# Designing a minibinder for a MarR family regulator

The target was a MarR family winged helix-turn-helix transcriptional regulator from Paracoccaceae.

Target sequence: MKQDTDRLGLLLHDAARAVRKRFEARTSHLGLSTAQWRLLAQLSREPRATQARLADLLDIEPISVSRLIDRMEQGGWVRREADPCDRRARLVVPTQKTLDAYAGITAIADEVYAEALQGIDPARRADLVTMLRTIATNLDVPASGECPHQTSKASR

Starting binder: SREEAIREMLDYIAPASPKAADYLREQLAKGDIENAAKFLSFYLFSRYGLSAEEIEELFRELEQ

Co-folded model of the target and the binder:
Amino acid sequence: MKQDTDRLGLLLHDAARAVRKRFEARTSHLGLSTAQWRLLAQLSREPRATQARLADLLDIEPISVSRLIDRMEQGGWVRREADPCDRRARLVVPTQKTLDAYAGITAIADEVYAEALQGIDPARRADLVTMLRTIATNLDVPASGECPHQTSKASR
Amino acid sequence: SREEAIREMLDYIAPASPKAADYLREQLAKGDIENAAKFLSFYLFSRYGLSAEEIEELFRELEQ
């Protein structure tokens, strides 16, 4: 028991990293680097964000995020809009190309999860999700992966 | 309707992601229902880890 707990952090880190790297490899055909993909994921949560805000969210230097956004704009993934409240500030927004690609990205993620969970019974998969959610809750982290509307699904 | 399903979801996502909710409201106001649905689908995947199948079922339940 204690020896299993001693390796828990490494196991969680390795599993999360493996899932992330597989997903990134499967989305590489979209012509997006890892950094570009991370920026699009942030825009799904904050779809009108300044470059400074994105640099902070991505934990990278402002000049690096400016270059990243330039490449993404040239590729048609994002565009810059003037901030109506501050004309010297620009907001980065997703384009139609990005919105059209989101469904394909979700389907790829489903494939990665199916691959990652091979050999685990469906009932045990549900237990795994519950255990991970419990760990996050015990450490005061918002429960990822639980849609507020779907929490009422258990009362059906 | 698809629009009504999206508006219902706004009540659930606005507390956690107010800027995403504002974006959805803007898309709905412009009549861009399909774009709003695409964005919401990716938001649900990205934020909550819902599969494509789970997202489709959610929309079906909310639409009827």

All structures and binding effects described here were predicted by computation, not measured in experiments.

## Round 1: Ala20→Trp

Ala20→Trp put a large aromatic side chain on the binder's second helix. The starting design, the first parent, had no reliable placement on the target, so alanine had no assignable contacts. Predicted binding was weaker, and the mutation was dropped. The variant could not be placed reliably either, leaving the cause unknown.

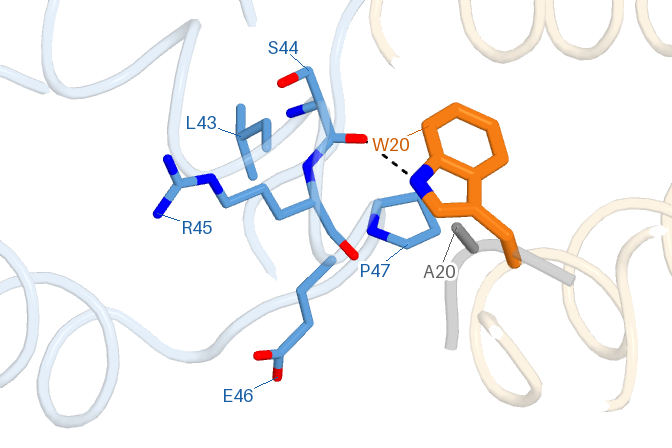
Ala20→Trp is shown with the old side chain in gray, the new one in orange, and target residues Leu43 to Pro47 in blue. Only one of the repeated predictions is pictured each time, with dashes for its possible hydrogen bonds; the text follows the consensus of the predictions, so the two can differ.

## Round 2: Tyr23→Phe

Tyr23→Phe removed a hydroxyl from a second-helix residue with no established partner. Predicted binding was essentially unchanged, and tyrosine stayed. The binder's position remained too uncertain to interpret.

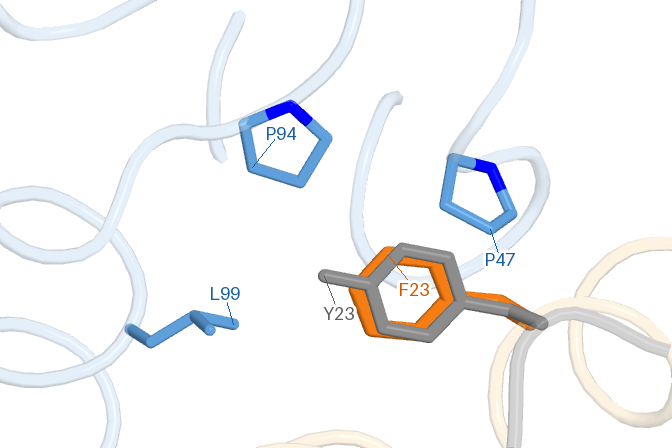
Tyr23→Phe is shown with target Pro47, Pro94 and Leu99.

## Round 3: Arg47→Tyr and Ser51→Thr

Arg47→Tyr removed a charge from the binder's third helix, while Ser51→Thr added a methyl group in the following loop. Neither original residue had dependable contacts. The pair made little difference to predicted binding and was set aside. No clear binding mode emerged.

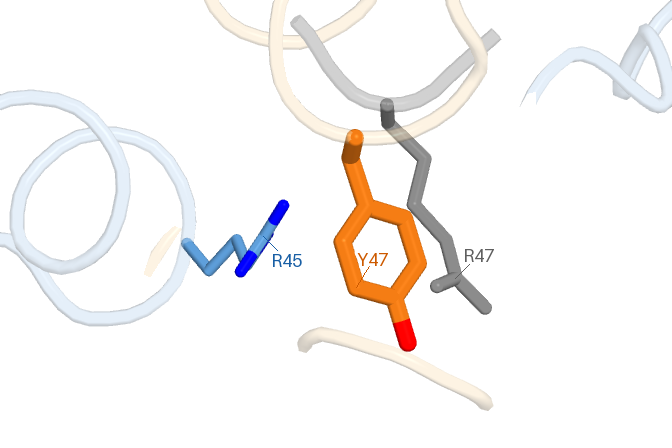
Arg47→Tyr is shown with target Arg45.

## Round 4: Gly49→Thr

Gly49→Thr replaced a flexible loop residue, whose contacts were unknown, with a branched one. The complex was predicted to be about as stable as before, so glycine remained. Threonine did not settle where the binder sat.

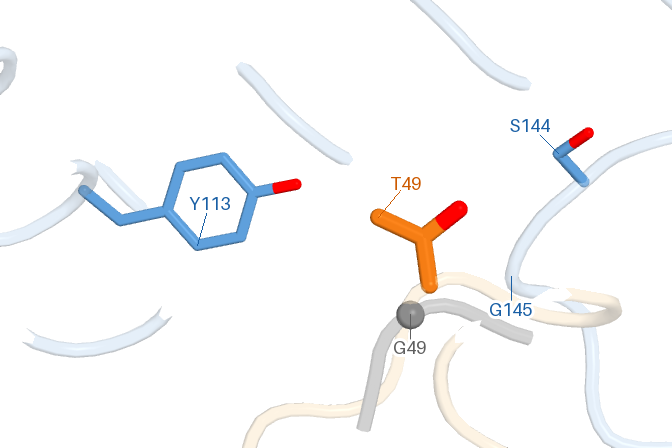
Gly49→Thr appears with target Tyr113, Ser144 and Gly145.

## Round 5: Lys38→Ser and Phe42→Tyr

Lys38→Ser and Phe42→Tyr altered two third-helix residues that still lacked defined partners. Together they were predicted to destabilize the complex and were discarded. With an uncertain structure and simultaneous mutations, neither could be singled out.

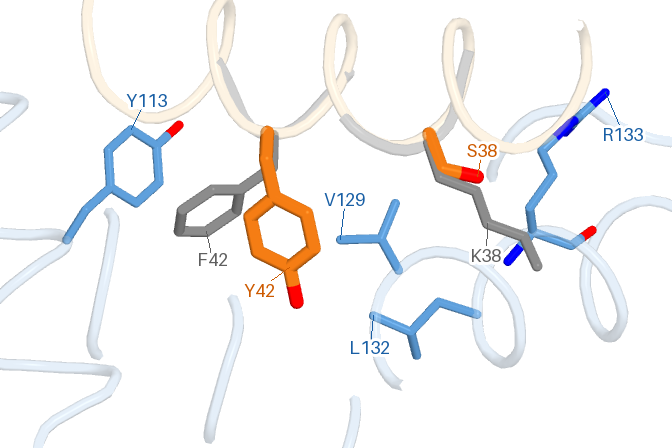
Lys38→Ser and Phe42→Tyr are shown with target Tyr113, Val129, Leu132 and Arg133, with the old binder overlaid on the new pose.

## Round 6: Asn35→Glu

Asn35→Glu swapped a neutral third-helix amide, its contacts unresolved, for a longer, negatively charged side chain. Predicted binding weakened, and the parent was retained. There was no trustworthy geometry to explain why.

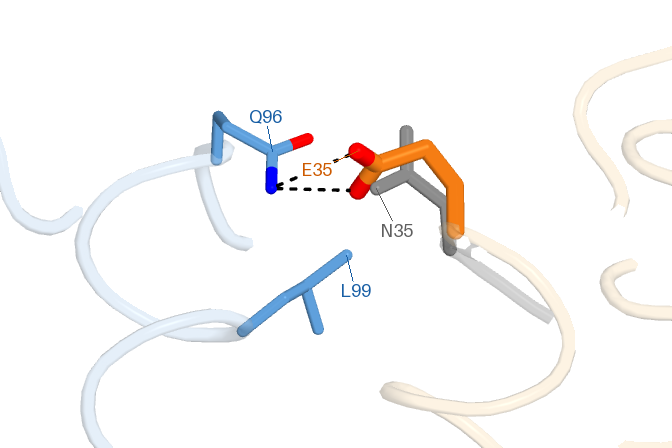
Asn35→Glu is drawn with target Gln96 and Leu99.

## Round 7: Ser46→Thr

Ser46→Thr added a methyl group to another third-helix residue without assigned contacts. The modelled interface improved, and this variant became the parent.

The binder now had a credible placement. Its Thr46 rested against target Ala41, hydrogen-bonded to target Ser44, and used its backbone to hydrogen-bond to target Arg45. Threonine probably suited this partly polar patch because it offered a small nonpolar surface while keeping a hydroxyl.

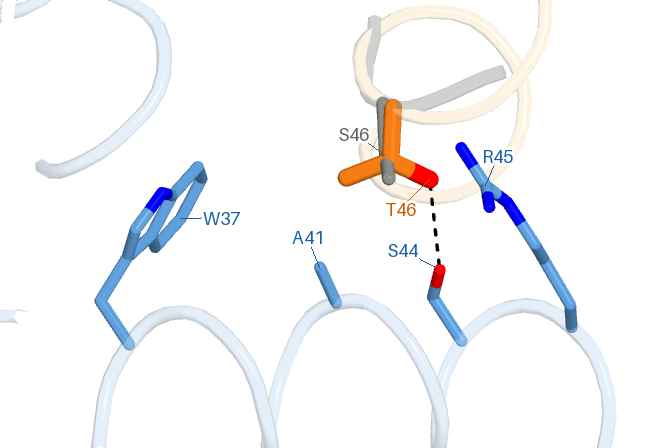
Ser46→Thr is shown with target Trp37, Ala41, Ser44 and Arg45.

## Round 8: Glu53→Lys

Glu53→Lys reversed a charge on the binder's fourth helix, where glutamate only grazed target Asp110. Predicted binding held level, and the mutation was not adopted.

The Lys53 backbone hydrogen-bonded to target Asp110, while binder Phe45 and Ala52 gained packing against target Phe23 and Thr106, respectively. Added contacts alone evidently did not guarantee a better prediction.

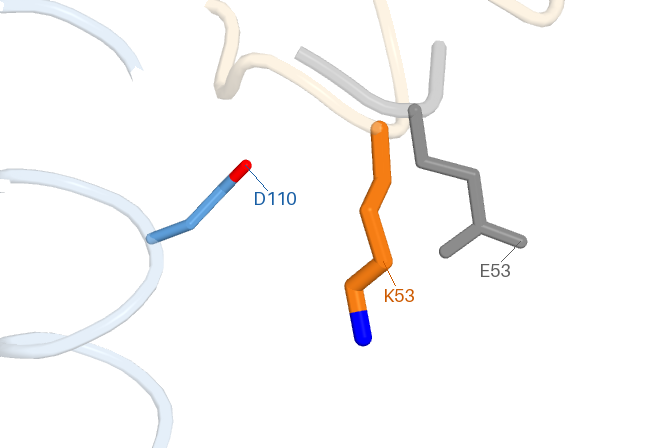
Glu53→Lys appears with target Asp110.

## Round 9: Tyr43→His

Tyr43→His shrank a third-helix ring that had lain against target Arg45. The mutation was predicted to stabilize the complex and was carried forward.

His43 formed a hydrogen bond with the backbone of target Ser44. Binder Arg47 also came against target Arg45, although binder Phe45 lost its packing with target Trp37. The compact polar ring may have helped by reaching an exposed backbone group.

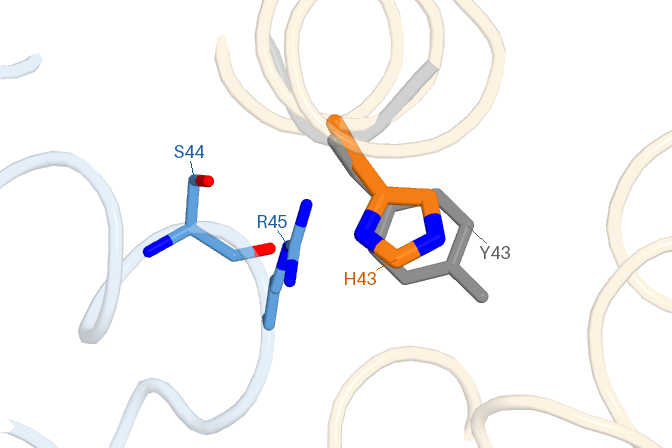
Tyr43→His is shown with target Ser44 and Arg45.

## Round 10: Ser17→Glu and Tyr23→Trp

Ser17→Glu changed a loop residue with no persistent target contact, and Tyr23→Trp enlarged a ring resting on target Pro47. Predicted binding was stronger, so both entered the parent.

Glu17 packed against target Arg45 and formed a salt bridge with it, while Trp23 spanned target Pro47 and Leu99. Target Arg45 also gained contact with binder Ala20 but lost its hydrogen bond to the binder's Thr46 backbone. Charge pairing and broader nonpolar coverage were both plausible causes, and this round could not separate them.

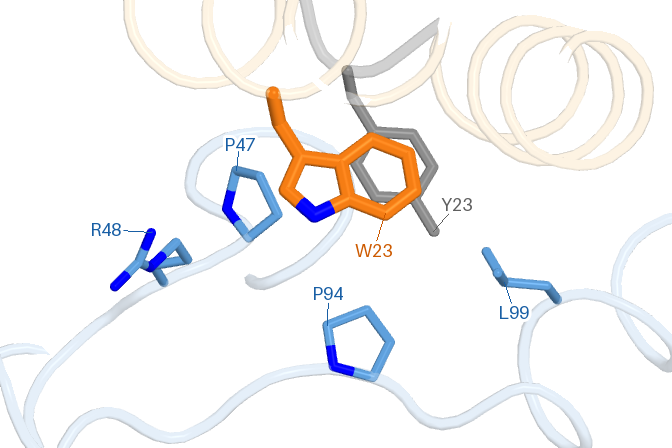
Tyr23→Trp is drawn with target Pro47, Arg48, Pro94 and Leu99.

## Round 11: Lys19→Gly

Lys19→Gly removed a second-helix side chain that lay against target Glu46 in a salt bridge, but also near the positive charge of target Arg53. The modelled interface neither improved nor deteriorated, and lysine stayed.

Gly19 merely brushed target Pro47. Binder Tyr12 gained contact with target Ser152, while binder Ala20 lost target Arg45. Giving up an attraction and a repulsion together may have balanced out.

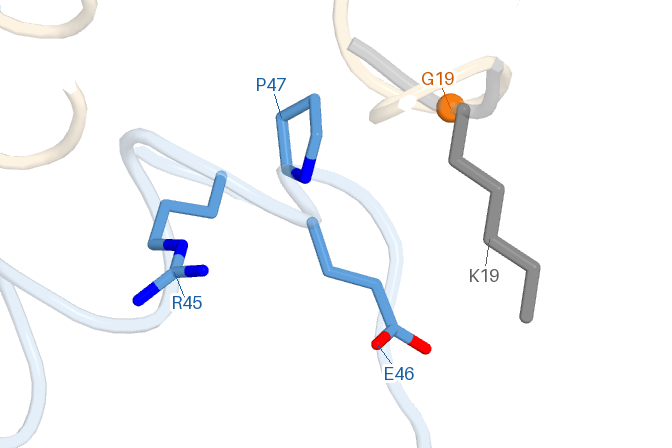
Lys19→Gly is shown with target Arg45, Glu46 and Pro47.

## Round 12: Phe42→Tyr

Phe42→Tyr, now alone, added a hydroxyl to a ring nestled against target Ser44, Tyr102 and Ile105. Predicted binding was about the same, and the parent stood.

Tyrosine kept those partners without forming a hydrogen bond to the target, and binder Thr46 lost its packing with target Ala41. The hydroxyl apparently had little to offer in this arrangement.

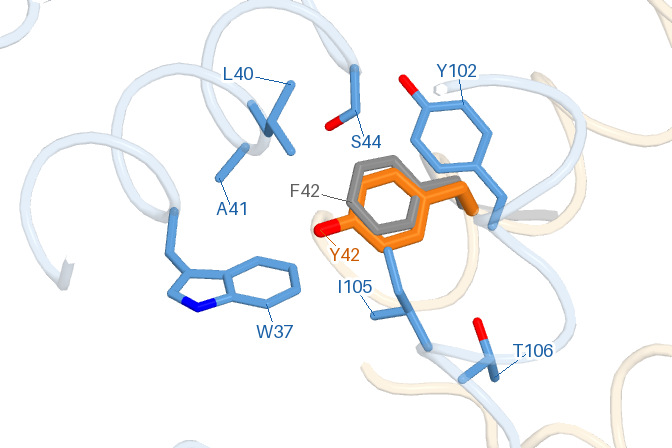
Phe42→Tyr appears among target residues including Ala41, Ser44, Tyr102 and Ile105.

## Round 13: Leu58→Ile

Leu58→Ile moved the branch point of a fourth-helix side chain in marginal contact with target His149. No appreciable change in stability was predicted, and leucine was retained. Isoleucine made no lasting target contact, suggesting that this peripheral position contributed little.

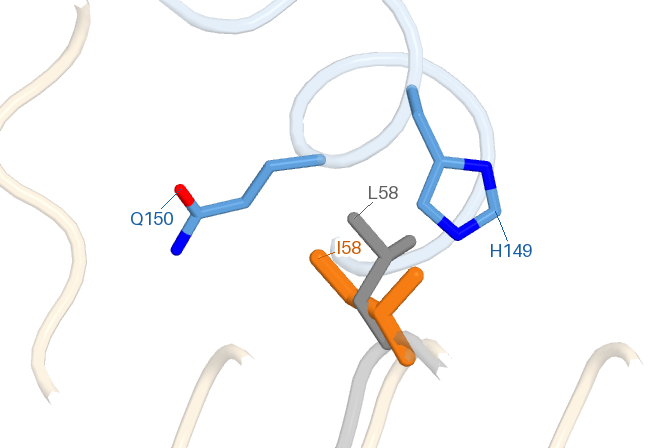
Leu58→Ile is shown with target His149 and Gln150.

## Round 14: Glu17→Tyr

Glu17→Tyr replaced the loop residue that both touched and charge-paired with target Arg45. Predicted binding stayed similar, so glutamate remained.

Tyrosine still lay against Arg45, without the salt bridge. Binder Ala20, Phe39 and Thr46 lost packing with target Arg45, Leu99 and Ala41, respectively. The salt bridge thus seemed dispensable, perhaps because an aromatic ring can also associate favorably with arginine.

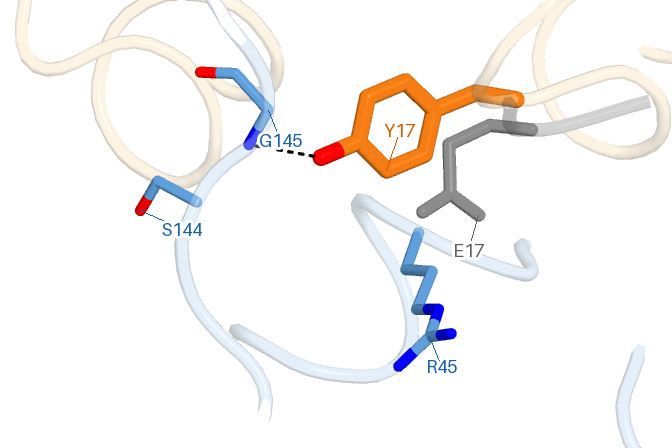
Glu17→Tyr is drawn with target Arg45, Ser144 and Gly145.

## Round 15: Glu53→Lys

Glu53→Lys was tried again, in a parent that had since acquired Glu17, Trp23 and His43. Binder Glu53 still only skimmed target Asp110. This time the mutation was predicted to stabilize the complex, and it was kept.

Lysine's contact with Asp110 was equally faint, so contacts did not explain the gain. Removing a negative charge near aspartate may have helped, but round 8 suggested that any benefit depended on the surrounding sequence.

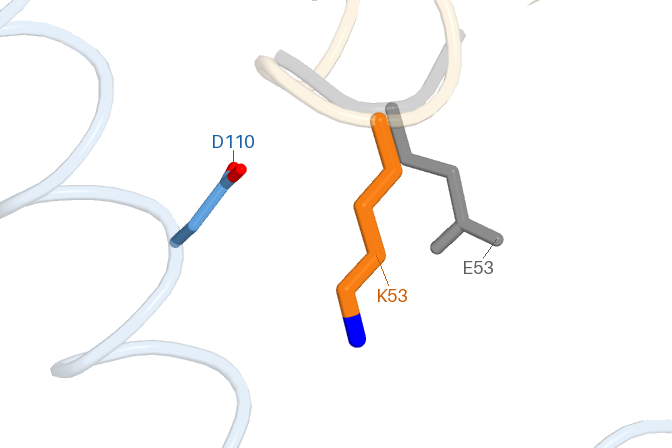
Glu53→Lys is shown with target Asp110.

## Round 16: Ala20→Met and Asn35→Ala

Ala20→Met enlarged a residue sitting against target Arg45. Asn35→Ala removed an amide that hydrogen-bonded to target Gln96 and touched target Leu99. Predicted binding was far weaker, and both were rejected.

The binder could no longer be placed reliably. Methionine may have crowded the target, or losing the amide may have removed an anchor. Either would fit the setbacks in rounds 1 and 6, but neither mutation was tested alone.

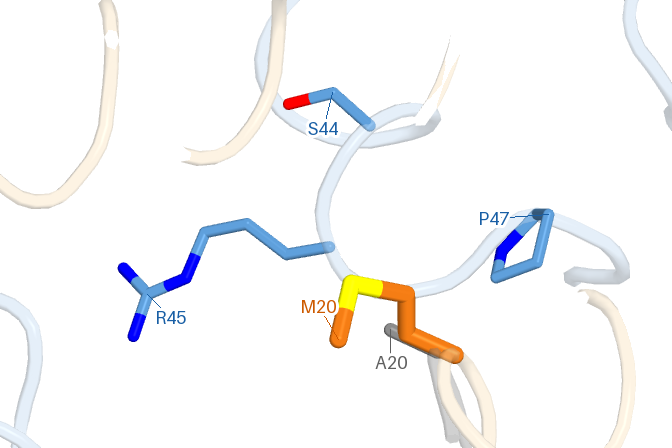
Ala20→Met appears with target Ser44, Arg45 and Pro47.

## Round 17: Phe42→Tyr

Phe42→Tyr was repeated in the parent carrying Lys53, where phenylalanine still contacted target Ser44, Tyr102 and Ile105. The modelled interface deteriorated, and the parent was unchanged.

Tyrosine again kept the same neighbors without adding a hydrogen bond. Binder Ala52 gained packing with target Thr106, but binder Thr46 and Tyr48 lost theirs with target Ala41 and Pro148, respectively. An unpaired hydroxyl may have disturbed the fit.

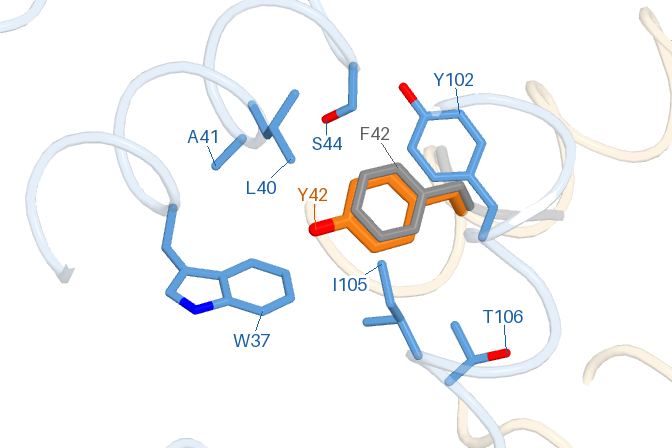
Phe42→Tyr is shown among target residues including Leu40, Ser44, Tyr102 and Ile105.

## Round 18: Ser41→Gly

Ser41→Gly removed a third-helix side chain that had no consistent contact with the target. Predicted binding strengthened, making this variant the parent.

Glycine had no steady partner either, but nearby binder Phe39 now reached target Tyr102. Since glycine usually costs helix stability, the gain probably came indirectly, perhaps through a small adjustment in how the helix sat.

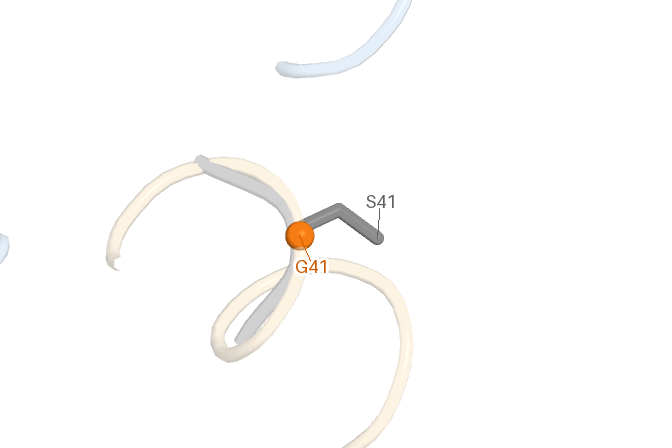
Ser41→Gly is shown with no target residue near enough to draw.

## Round 19: Gln27→Glu, Phe42→Tyr and His43→Tyr

Gln27→Glu, Phe42→Tyr and His43→Tyr came together. In the parent, Gln27 on the second helix had no regular target partner, Phe42 touched target Ser44, Tyr102 and Ile105, and His43 hydrogen-bonded to the target's Ser44 backbone while touching its Arg45. The combination was predicted to stabilize the complex and was retained.

Binder Tyr42 now hydrogen-bonded to the backbones of target Leu40 and Ser44, and packed against those residues and target Pro94, Thr98, Leu99 and Tyr102. Binder Tyr43 lay against target Ser44 and Arg45, while binder Glu27 remained without a partner. Binder Trp23 exchanged target Leu99 for Arg48, Val93 and Pro94. The binder's Glu17 salt bridge disappeared, as did the close approach of its Lys19 to target Arg53.

Unlike in rounds 12 and 17, Tyr42 found polar partners, possibly because Gly41 or the replacement of His43 let it sit differently. Credit nevertheless belonged to the combination.

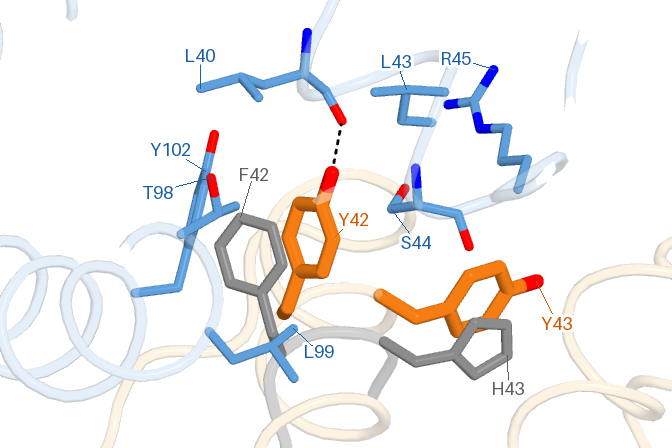
Phe42→Tyr and His43→Tyr are drawn with target residues including Leu40, Ser44, Arg45, Leu99 and Tyr102.

## The best design

Round 19 gave the best design, with far stronger predicted binding than the start and a confidently modelled interface. It carried Ser17→Glu, Tyr23→Trp, Gln27→Glu, Ser41→Gly, Phe42→Tyr, Ser46→Thr and Glu53→Lys, while position 43 had returned to tyrosine.

Final binder: SREEAIREMLDYIAPAEPKAADWLREELAKGDIENAAKFLGYYLFTRYGLSAKEIEELFRELEQ

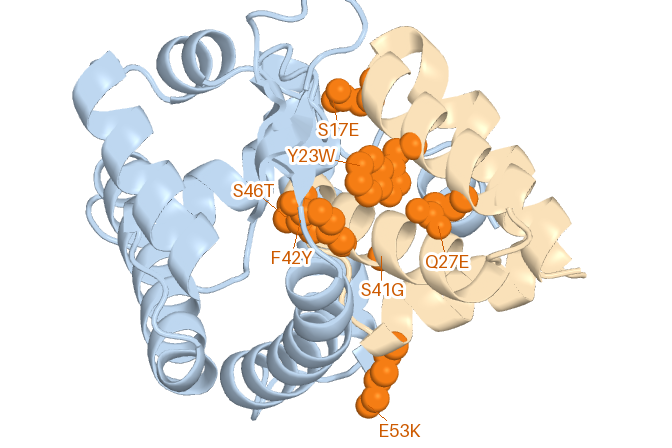
The final complex is shown with the target in pale blue, the binder in pale orange, and side chains that differ from the start as orange spheres.

## What this target wanted from a binder

The predictions favored an interface centered on the binder's third helix. Position 46 suited threonine, small and partly polar, against target Ala41 and Ser44. Aromatic rings at binder positions 39, 42, 43 and 45 covered the target around Ser44, Leu99 and Tyr102, and binder Trp23 extended that coverage to target Pro47 and Pro94. Glycine was preferred over serine at binder position 41.

Polar contacts surrounded this core. Binder Asn35 hydrogen-bonded to target Gln96, and binder Lys19, Glu26 and Lys38 paired with target Glu46, Arg48 and Asp100, respectively, although Lys19 was replaceable. Binder residues 49 and 51 to 53 engaged target Thr106, Asp110 and Tyr113, often through backbone hydrogen bonds, with lysine matching or outperforming glutamate at position 53.

The predictions argued against bulk at binder position 20 and against replacing Asn35, though that evidence came from uncertain structures and a paired mutation. Tyrosine at binder position 42 was favored only in a setting where it could hydrogen-bond to the target's backbone; otherwise phenylalanine did as well or better.